# Mutating a nanobody against a UPF0102 protein

The target is UPF0102 protein SAMN05444380_105139, from Bacteroidia.

Target sequence: MAKHIDLGKKGEDKAAAYLLEKGYIIVARNYRYLHHEIDIIAWDHDELVIVEVRTRTSENHEHPRDTISTAKINSIIAATETYILEHELDCQTRFDVICWIPHENDDDWQMEHIVDAFRPTP

Starting nanobody, numbered sequentially along the chain: QVQLVESGGGLVQAGGSLRLSCAASGRTSPINTMAWFRQAPGKEREFVAAVIRKGSTEYADSVKGRFTISRDNAKNTVFLQMNSLKPEDTAVYYCAAGFGGLRFLGEEDFKYWGQGTQVTVSS

Modelled complex:
């Protein structure tokens, strides 16, 4: 039980470390607005990047759970709009996904960084 | 990642004026708020003025009407025009830079700080 919760937290920590290594500037983690949460908010040059982090243990790559639901997407967008308003930002935004597949050895975790994974619809 | 360098401090008589400058270099694209703080001997550091990239400003009550903050976004430089200076304005003035807006003006909201420049106002 605790190990599965720890893997999600570990995946977020690893995503943060990866983004820092790639030169991103992380400005928030676990940002909350009402019922909405964003895992990582970071700058990639002049783009504000909203990162959803997922840690999977499934053997099936095409499992429907591996896609981000419309409800989750709308939740992330709502929190992003609030973050932008609160911080009075005038910037382009980008929504990324980082997916981890864990291994016993931390250095062997597999990662996919999906840049511009989804967009707000008008 | 971001360096802030202040200039323009010095000794001035009460009623006089000074103009402080702070130049930011490095990875400045995410910087939204640039601000001035000051610390007098034996006191806690206090907020003076801030300006965001869009141009909106905020001032501490003690300096309203006497100090004007401005910025040049192309040069990543912030200025503090200090008029009608009083002996109680004597302090080290620090430039600070952060990612937030004018709702986030605590010391903890600023990631980057300059070394400070001394302003001394004699009576």
């Amino acid at each position: 039980m605790a190990k599965h919760i720890d893997l999600g937290k570990k995946g977020e920590d690893k995503a943060a470390a990866y983004l820092l290594e790639k030169g991103y500037i992380i400005v928030a983690r676990n940002y909350r607005y009402l019922h909405h949460e964003i895992d990582i908010i970071a700058w990639d040059h002049d783009e504000l990047v909203i990162v959803e982090v997922r840690t999977r243990t499934s053997e099936n790559h095409e499992h429907p759970r591996d896609t981000i639901s419309t409800a989750k997407i709308n939740s992330i967008i709502a929190a992003t709009e609030t973050y932008i308003l609160e911080h009075e930002l005038d910037c382009q935004t980008r929504f990324d996904v980082i997916c981890w597949i864990p291994h016993e050895n931390d250095d062997d975790w597999q990662m996919e960084h999906i840049v511009d994974a989804f967009r707000p619809t008008p | 990642q971001v360096q802030l360098v202040e200039s323009g401090g010095g000794l001035v008589q009460a009623g006089g004026s000074l103009r402080l400058s702070c130049a930011a270099s490095g990875r400045t694209s995410p910087i939204n708020t640039m601000a001035w703080f000051r610390q007098a001997p034996g006191k806690e550091r206090e907020f003076v003025a801030a300006v965001i990239r869009k141009g909106s400003t905020e001032y501490a009550d003690s300096v309203k009407g006497r100090f004007t903050i401005s910025r040049d976004n192309a040069k990543n430089t912030v200025f503090l025009q200090m008029n009608s200076l009083k002996p109680e304005d004597t302090a080290v003035y620090y430039c600070a830079a952060g990612f937030g807006g004018l709702r986030f003006l605590g010391e903890e909201d600023f990631k980057y700080w300059g070394q400070g420049t001394q302003v001394t106002v004699s009576s």

Every structure here is a prediction, and every verdict on binding is computed from those structures rather than measured.

## The binder's three loops

The triple mutation R27K, K54A and R103Y is predicted to render the binder far less sticky toward the target. In the starting design, R27 in CDR1 hydrogen-bonds to the backbone of target G23 and lies against G23 and I25. K54 in CDR2 rests on target D90, while R103 in CDR3 only grazes target E86 and E88. The mutant has no reliable docked position. Losing positive charge beside acidic residues could matter, as could shortening R27, but the effects cannot be separated.

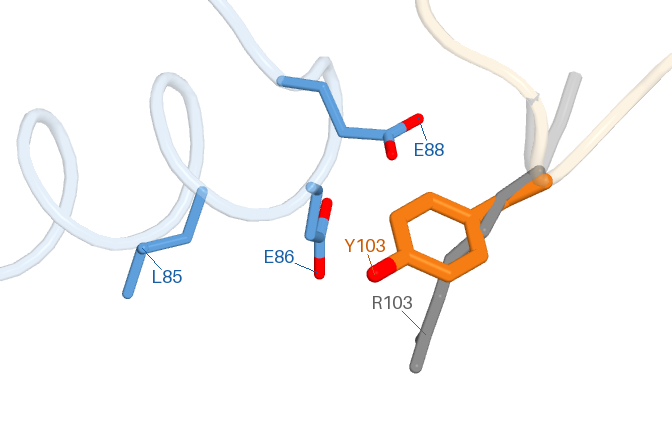
R103Y overlaid on the starting pose near target L85, E86 and E88, with the old side chain gray, the new one orange and target residues blue. Dashes in these pictures mark polar contacts in a single prediction; the text follows the consensus of the predictions, so the two can differ.

The I52E mutant, modelled in complex with the target, appears to be a much weaker binder. I52 in CDR2 leans on target E88, and with glutamate there the model finds no convincing fit. Two negative charges side by side probably repel. The starting sequence remains the working design.

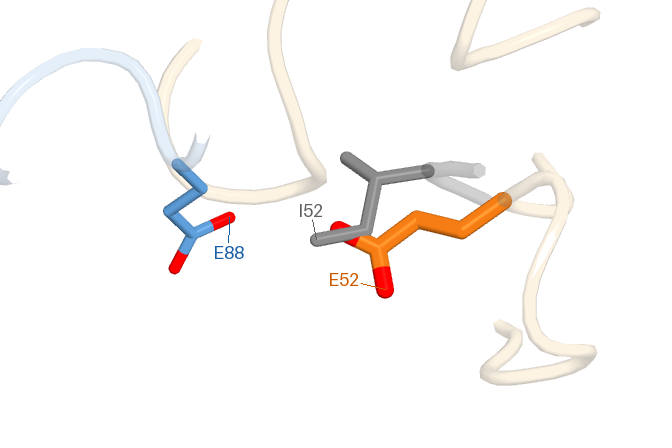
I52E beside target E88.

Under G100S, interaction with the target is predicted to be favoured. Glycine at this CDR3 position hardly reaches target H87, whereas serine sits against it and forms a hydrogen bond. Binder N32 also gains a hydrogen bond to the backbone of target E88. A small hydroxyl group seems to suit the histidine without crowding neighbouring contacts. G100S enters the working design.

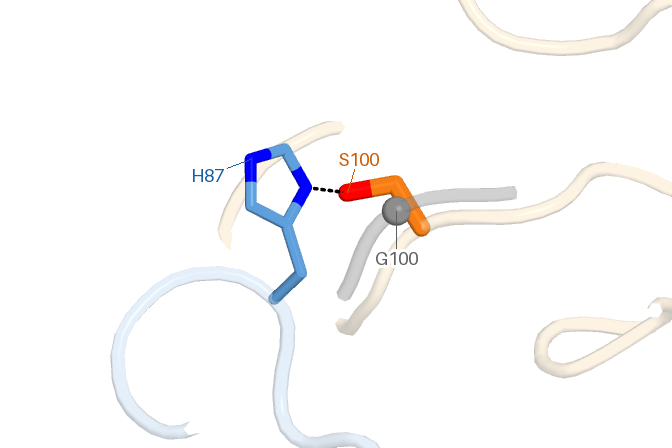
G100S beside target H87.

## CDR1 and target W43

P30I makes the binder much less sticky in the prediction. P30 in CDR1 rests against target W43, a common pairing of a proline ring with an aromatic face. Isoleucine is also nonpolar, yet the mutant cannot be placed with confidence, so hydrophobicity alone seems insufficient.

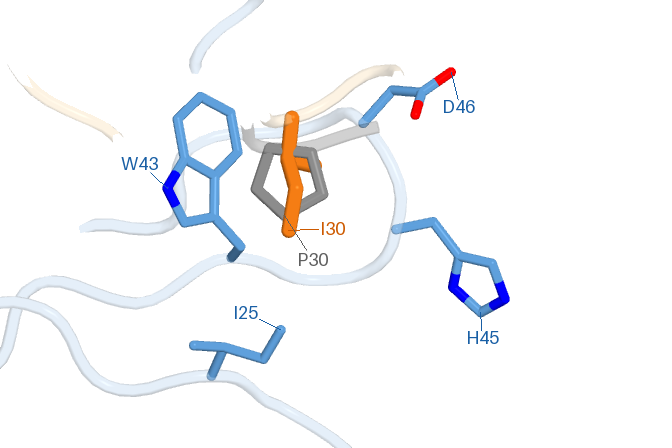
P30I among target I25, W43, H45 and D46.

Modelled with the target, P30L also looks like a far weaker binder. Leucine branches farther from the backbone than isoleucine, but again no dependable complex emerges. Both mutations add bulk and remove the ring that restrains the backbone, and either effect could disturb the fit against target W43. Proline stays.

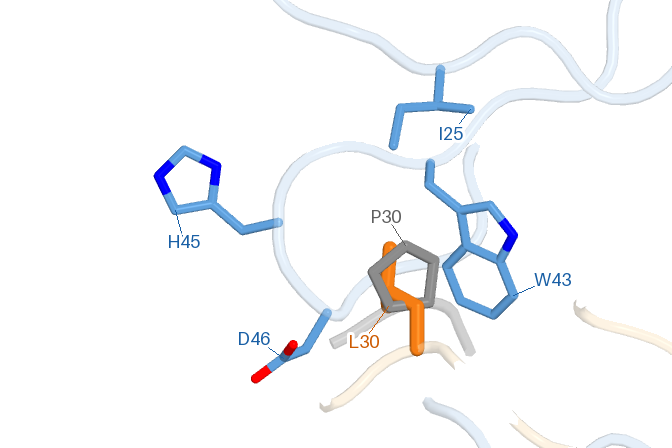
P30L among target I25, W43, H45 and D46.

## The target's stretch from E86 to D90

With K54I, S100D and L102Y together, the computed interaction is strongly disfavoured. In the working design, K54 hydrogen-bonds to the backbone of target L89 and touches D90, S100 bonds to target H87, and the backbone of L102 bonds to target E88. The mutant's placement is too uncertain to show which contacts survive. It loses a positive charge and gains a negative one near an acidic stretch, a plausible but unisolated cause.

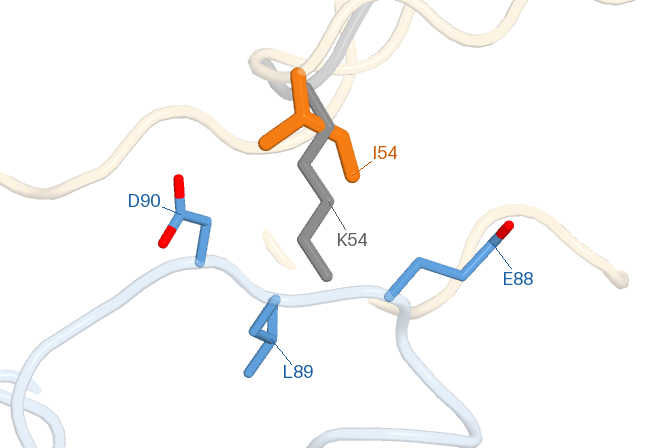
K54I overlaid on the working design's pose near target E88, L89 and D90.

F104D is expected to leave the binder far less sticky. F104 in CDR3 covers target E86 and H87, and the aspartate mutant has no credible binding position. The likely cost is twofold: a broad aromatic surface disappears, and a carboxylate arrives next to a glutamate.

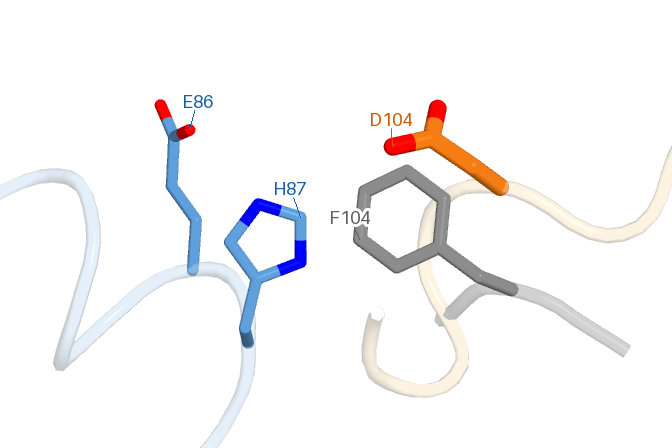
F104D beside target E86 and H87.

The L102R mutant, in its modelled complex, seems about the same as a binder. Arginine keeps leucine's backbone hydrogen bond to target E88, and adds side-chain contact and a salt bridge with that residue. These additions bring no evident gain, perhaps because pairing charges costs them their interactions with water. The working design keeps L102.

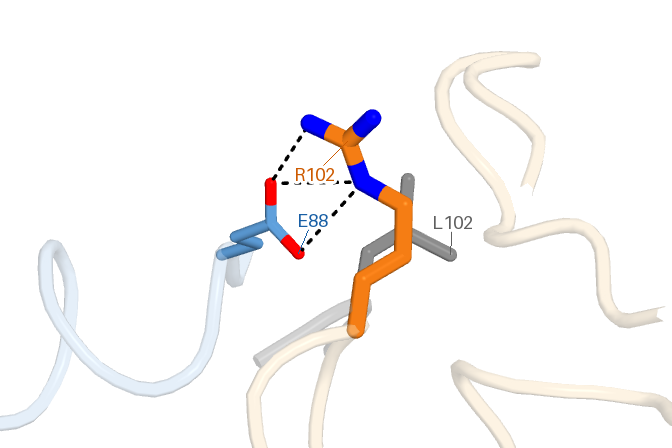
L102R beside target E88.

Under I52T, S100G and F104Y, predicted binding is heavily disfavoured. The mutations shrink the side chain on target E88, remove the hydroxyl that bonds to target H87, and add a hydroxyl to the ring over target E86 and H87. No trustworthy complex results. The starting design docks with G100, so that reversal is unlikely to be the whole explanation, but the other mutations' shares are unknown.

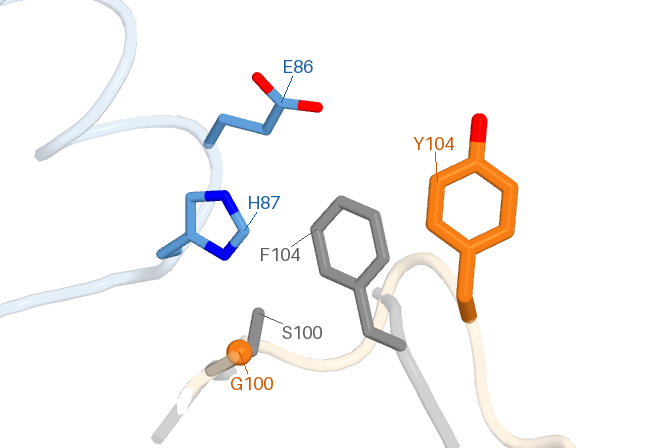
F104Y and S100G near target E86 and H87.

## The target's I25, V27 and W43 patch and its neighbours

P30S renders the binder less sticky in the model. Serine still touches target W43, and binder S29 gains a hydrogen bond to the backbone of target H45, but the mutant falls behind nonetheless. A small side chain apparently lets the loop dock, while lacking proline's rigidity and nonpolar surface.

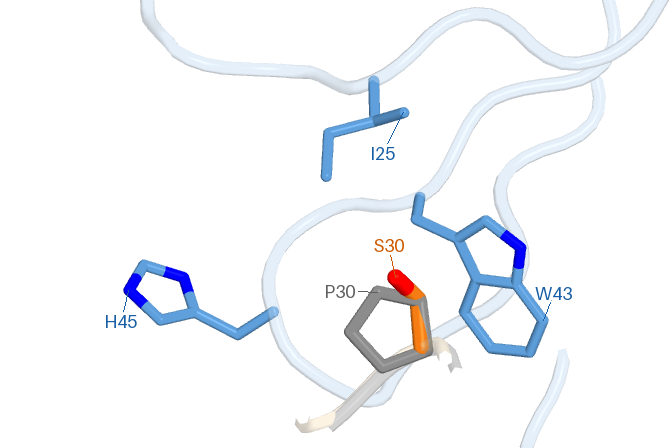
P30S near target I25, W43 and H45.

The mutant combining K54R, F99Y and R103K, modelled on the target, appears to be a stronger binder. Y99 in CDR3 lies on target I25 and V27 just as phenylalanine does, and K103 only brushes target E86 and E88, like the arginine it replaces. R54 gives up lysine's contacts with target L89 and D90 and merely skims E88. These contacts do not explain the gain, and no single mutation can claim it. All three join the working design.

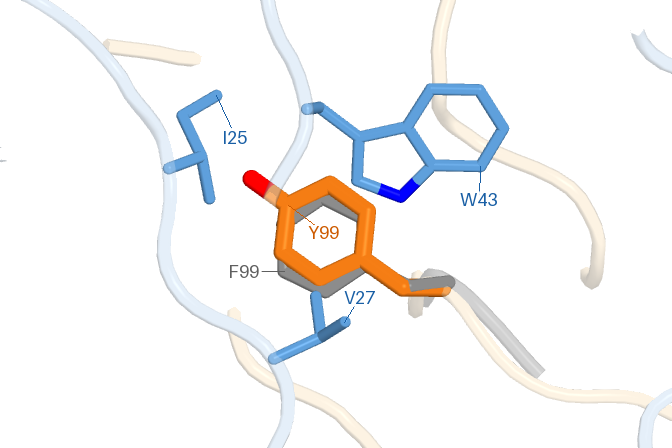
F99Y near target I25, V27 and W43.

With P30S, Y99F and S100H, interaction is predicted to be strongly disfavoured. The mutations affect the contacts with target W43, with I25 and V27, and with H87, respectively, and the resulting complex is unreliable. P30S is already costly alone in the earlier working design, and histidine may be too large for the serine's place, but neither is isolated here.

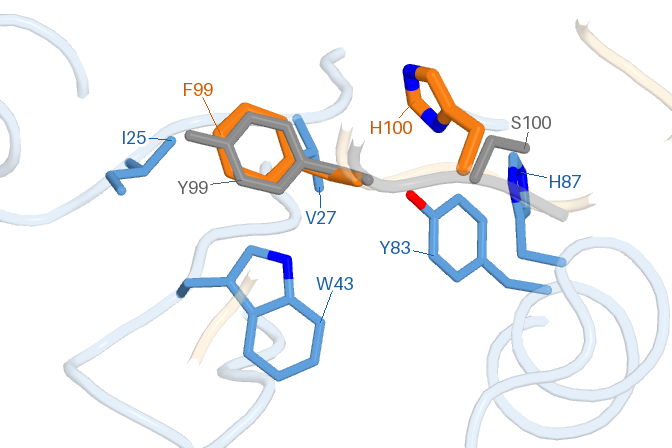
Y99F and S100H near target I25, V27, W43, Y83 and H87.

Together, R54H, Y99F and G101A make the binder far less sticky by prediction. R54 has little contact to lose, and phenylalanine at 99 fits target I25 and V27 in earlier designs. G101 forms a backbone-to-backbone hydrogen bond with target H87, an approach close enough that even a methyl group might interfere. With no confident placement for the mutant, that remains a guess.

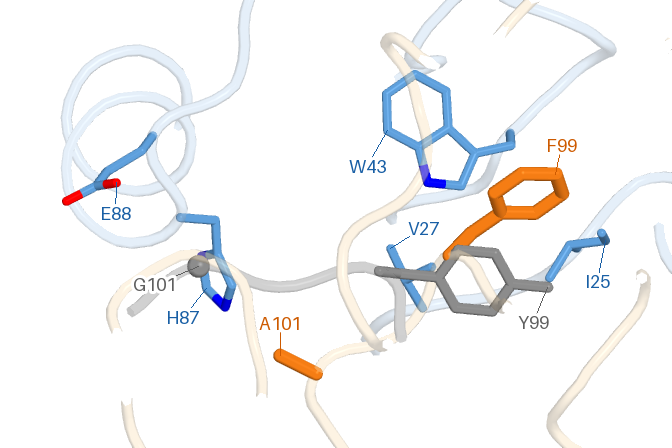
Y99F and G101A near target I25, V27, W43, H87 and E88.

The P30W, N32L and R54E mutant comes out of modelling as a much weaker binder, with no settled position on the target. Tryptophan puts a large ring where proline meets target W43. Leucine cannot make the side-chain hydrogen bonds available to N32, which bonds to the backbone of target H87 and E88 and touches L89. Glutamate brings negative charge near target E88. Any of these could contribute.

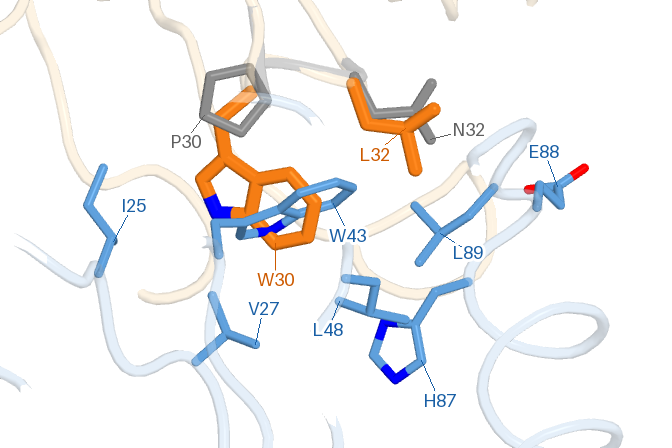
P30W and N32L overlaid on the working design's pose near target I25, V27, W43, L48, H87, E88 and L89.

Under P30I, Y99M and G101Q, the modelled interaction is greatly disfavoured, and docking is again uncertain. Methionine replaces the aromatic ring on target I25 and V27, and glutamine adds a long side chain at the backbone contact with target H87. P30I alone upsets an earlier working design, so this result says little about the other two mutations.

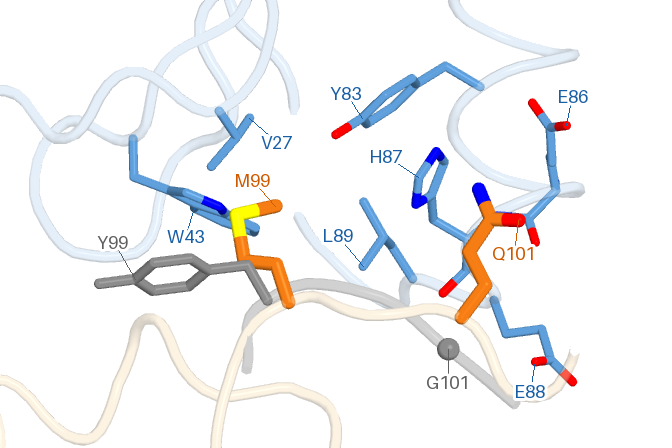
Y99M and G101Q overlaid on the working design's pose near target V27, W43, Y83, E86, H87, E88 and L89.

P30V is computed to leave the binder far less sticky. The mutant does dock, with valine keeping the contact with target W43 and also reaching I25. Contacts alone therefore do not account for the loss. As with the other replacements here, the missing element may be proline's particular shape and its hold on the loop.

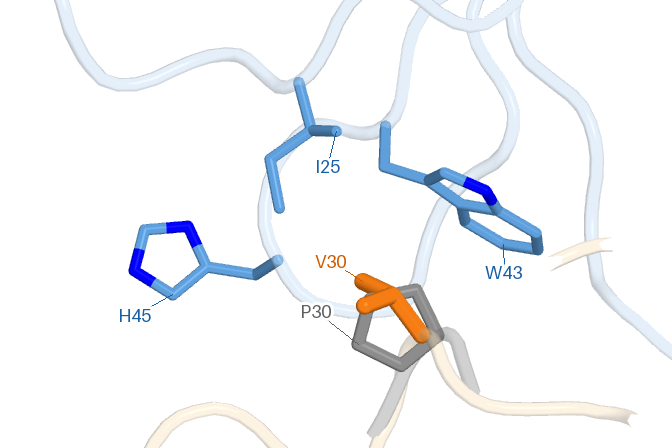
P30V near target I25, W43 and H45.

## CDR3 and target H87

The S100N mutant, modelled in complex, is seemingly a weaker binder. Asparagine still lies against target H87 and hydrogen-bonds to it. However, binder N32 loses its bond to the backbone of target E88, and binder G101 loses its backbone bond with H87. The larger side chain probably nudges the loops out of alignment. Serine is retained.

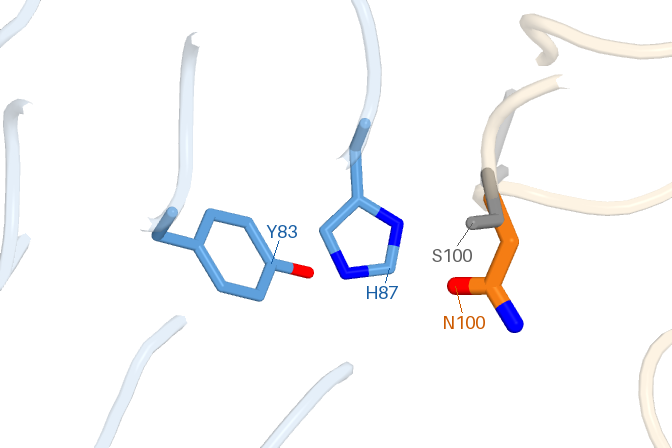
S100N near target Y83 and H87.

## The interface as a whole

The best design carries K54R, F99Y, G100S and R103K. It is predicted to bind far better than the starting nanobody, although confidence in its modelled interface is only moderate.

Final nanobody: QVQLVESGGGLVQAGGSLRLSCAASGRTSPINTMAWFRQAPGKEREFVAAVIRRGSTEYADSVKGRFTISRDNAKNTVFLQMNSLKPEDTAVYYCAAGYSGLKFLGEEDFKYWGQGTQVTVSS

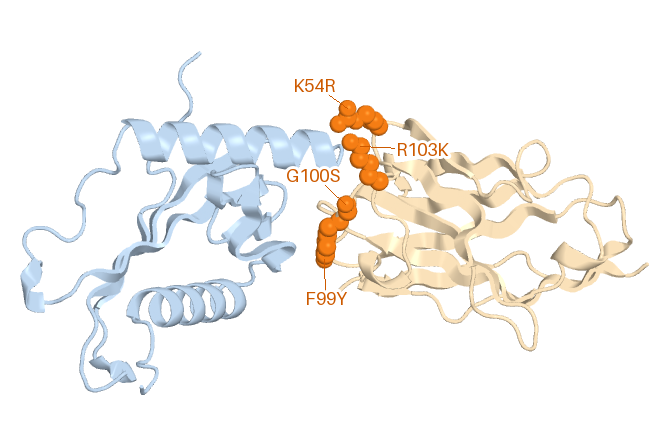
The whole final complex, with the target pale blue, the binder pale orange and side chains that differ from the start shown as orange spheres.

On the target's nonpolar strand residues, the predictions favour binder P30 against W43 and an aromatic residue at 99 over I25 and V27. Every replacement tried for proline fares worse, whether small or large. Tyrosine is carried at 99, though its advantage over phenylalanine is never isolated. Nearby, binder Q1 and R27 touch target I25, R27 bonds to the backbone of target G23, and binder S29 touches target D46.

Around target H87 and E88, the predictions favour a compact hydrogen-bond network. Serine at binder position 100 outperforms both glycine and asparagine. Binder N32 and G101 bond to the target's backbone and are reasonable to keep, although they are only mutated in combinations. Position 102 bonds through its own backbone and accepts leucine or arginine. Binder I52 and F104 supply nonpolar surface against target E88 and against E86 and H87, respectively, while 54 and 103 remain basic but make little contact.

The predictions argue against acidic side chains at binder positions 52 and 104, a side chain larger than serine at 100, and the loss of P30. An added contact, even a salt bridge, does not by itself improve predicted binding to this target.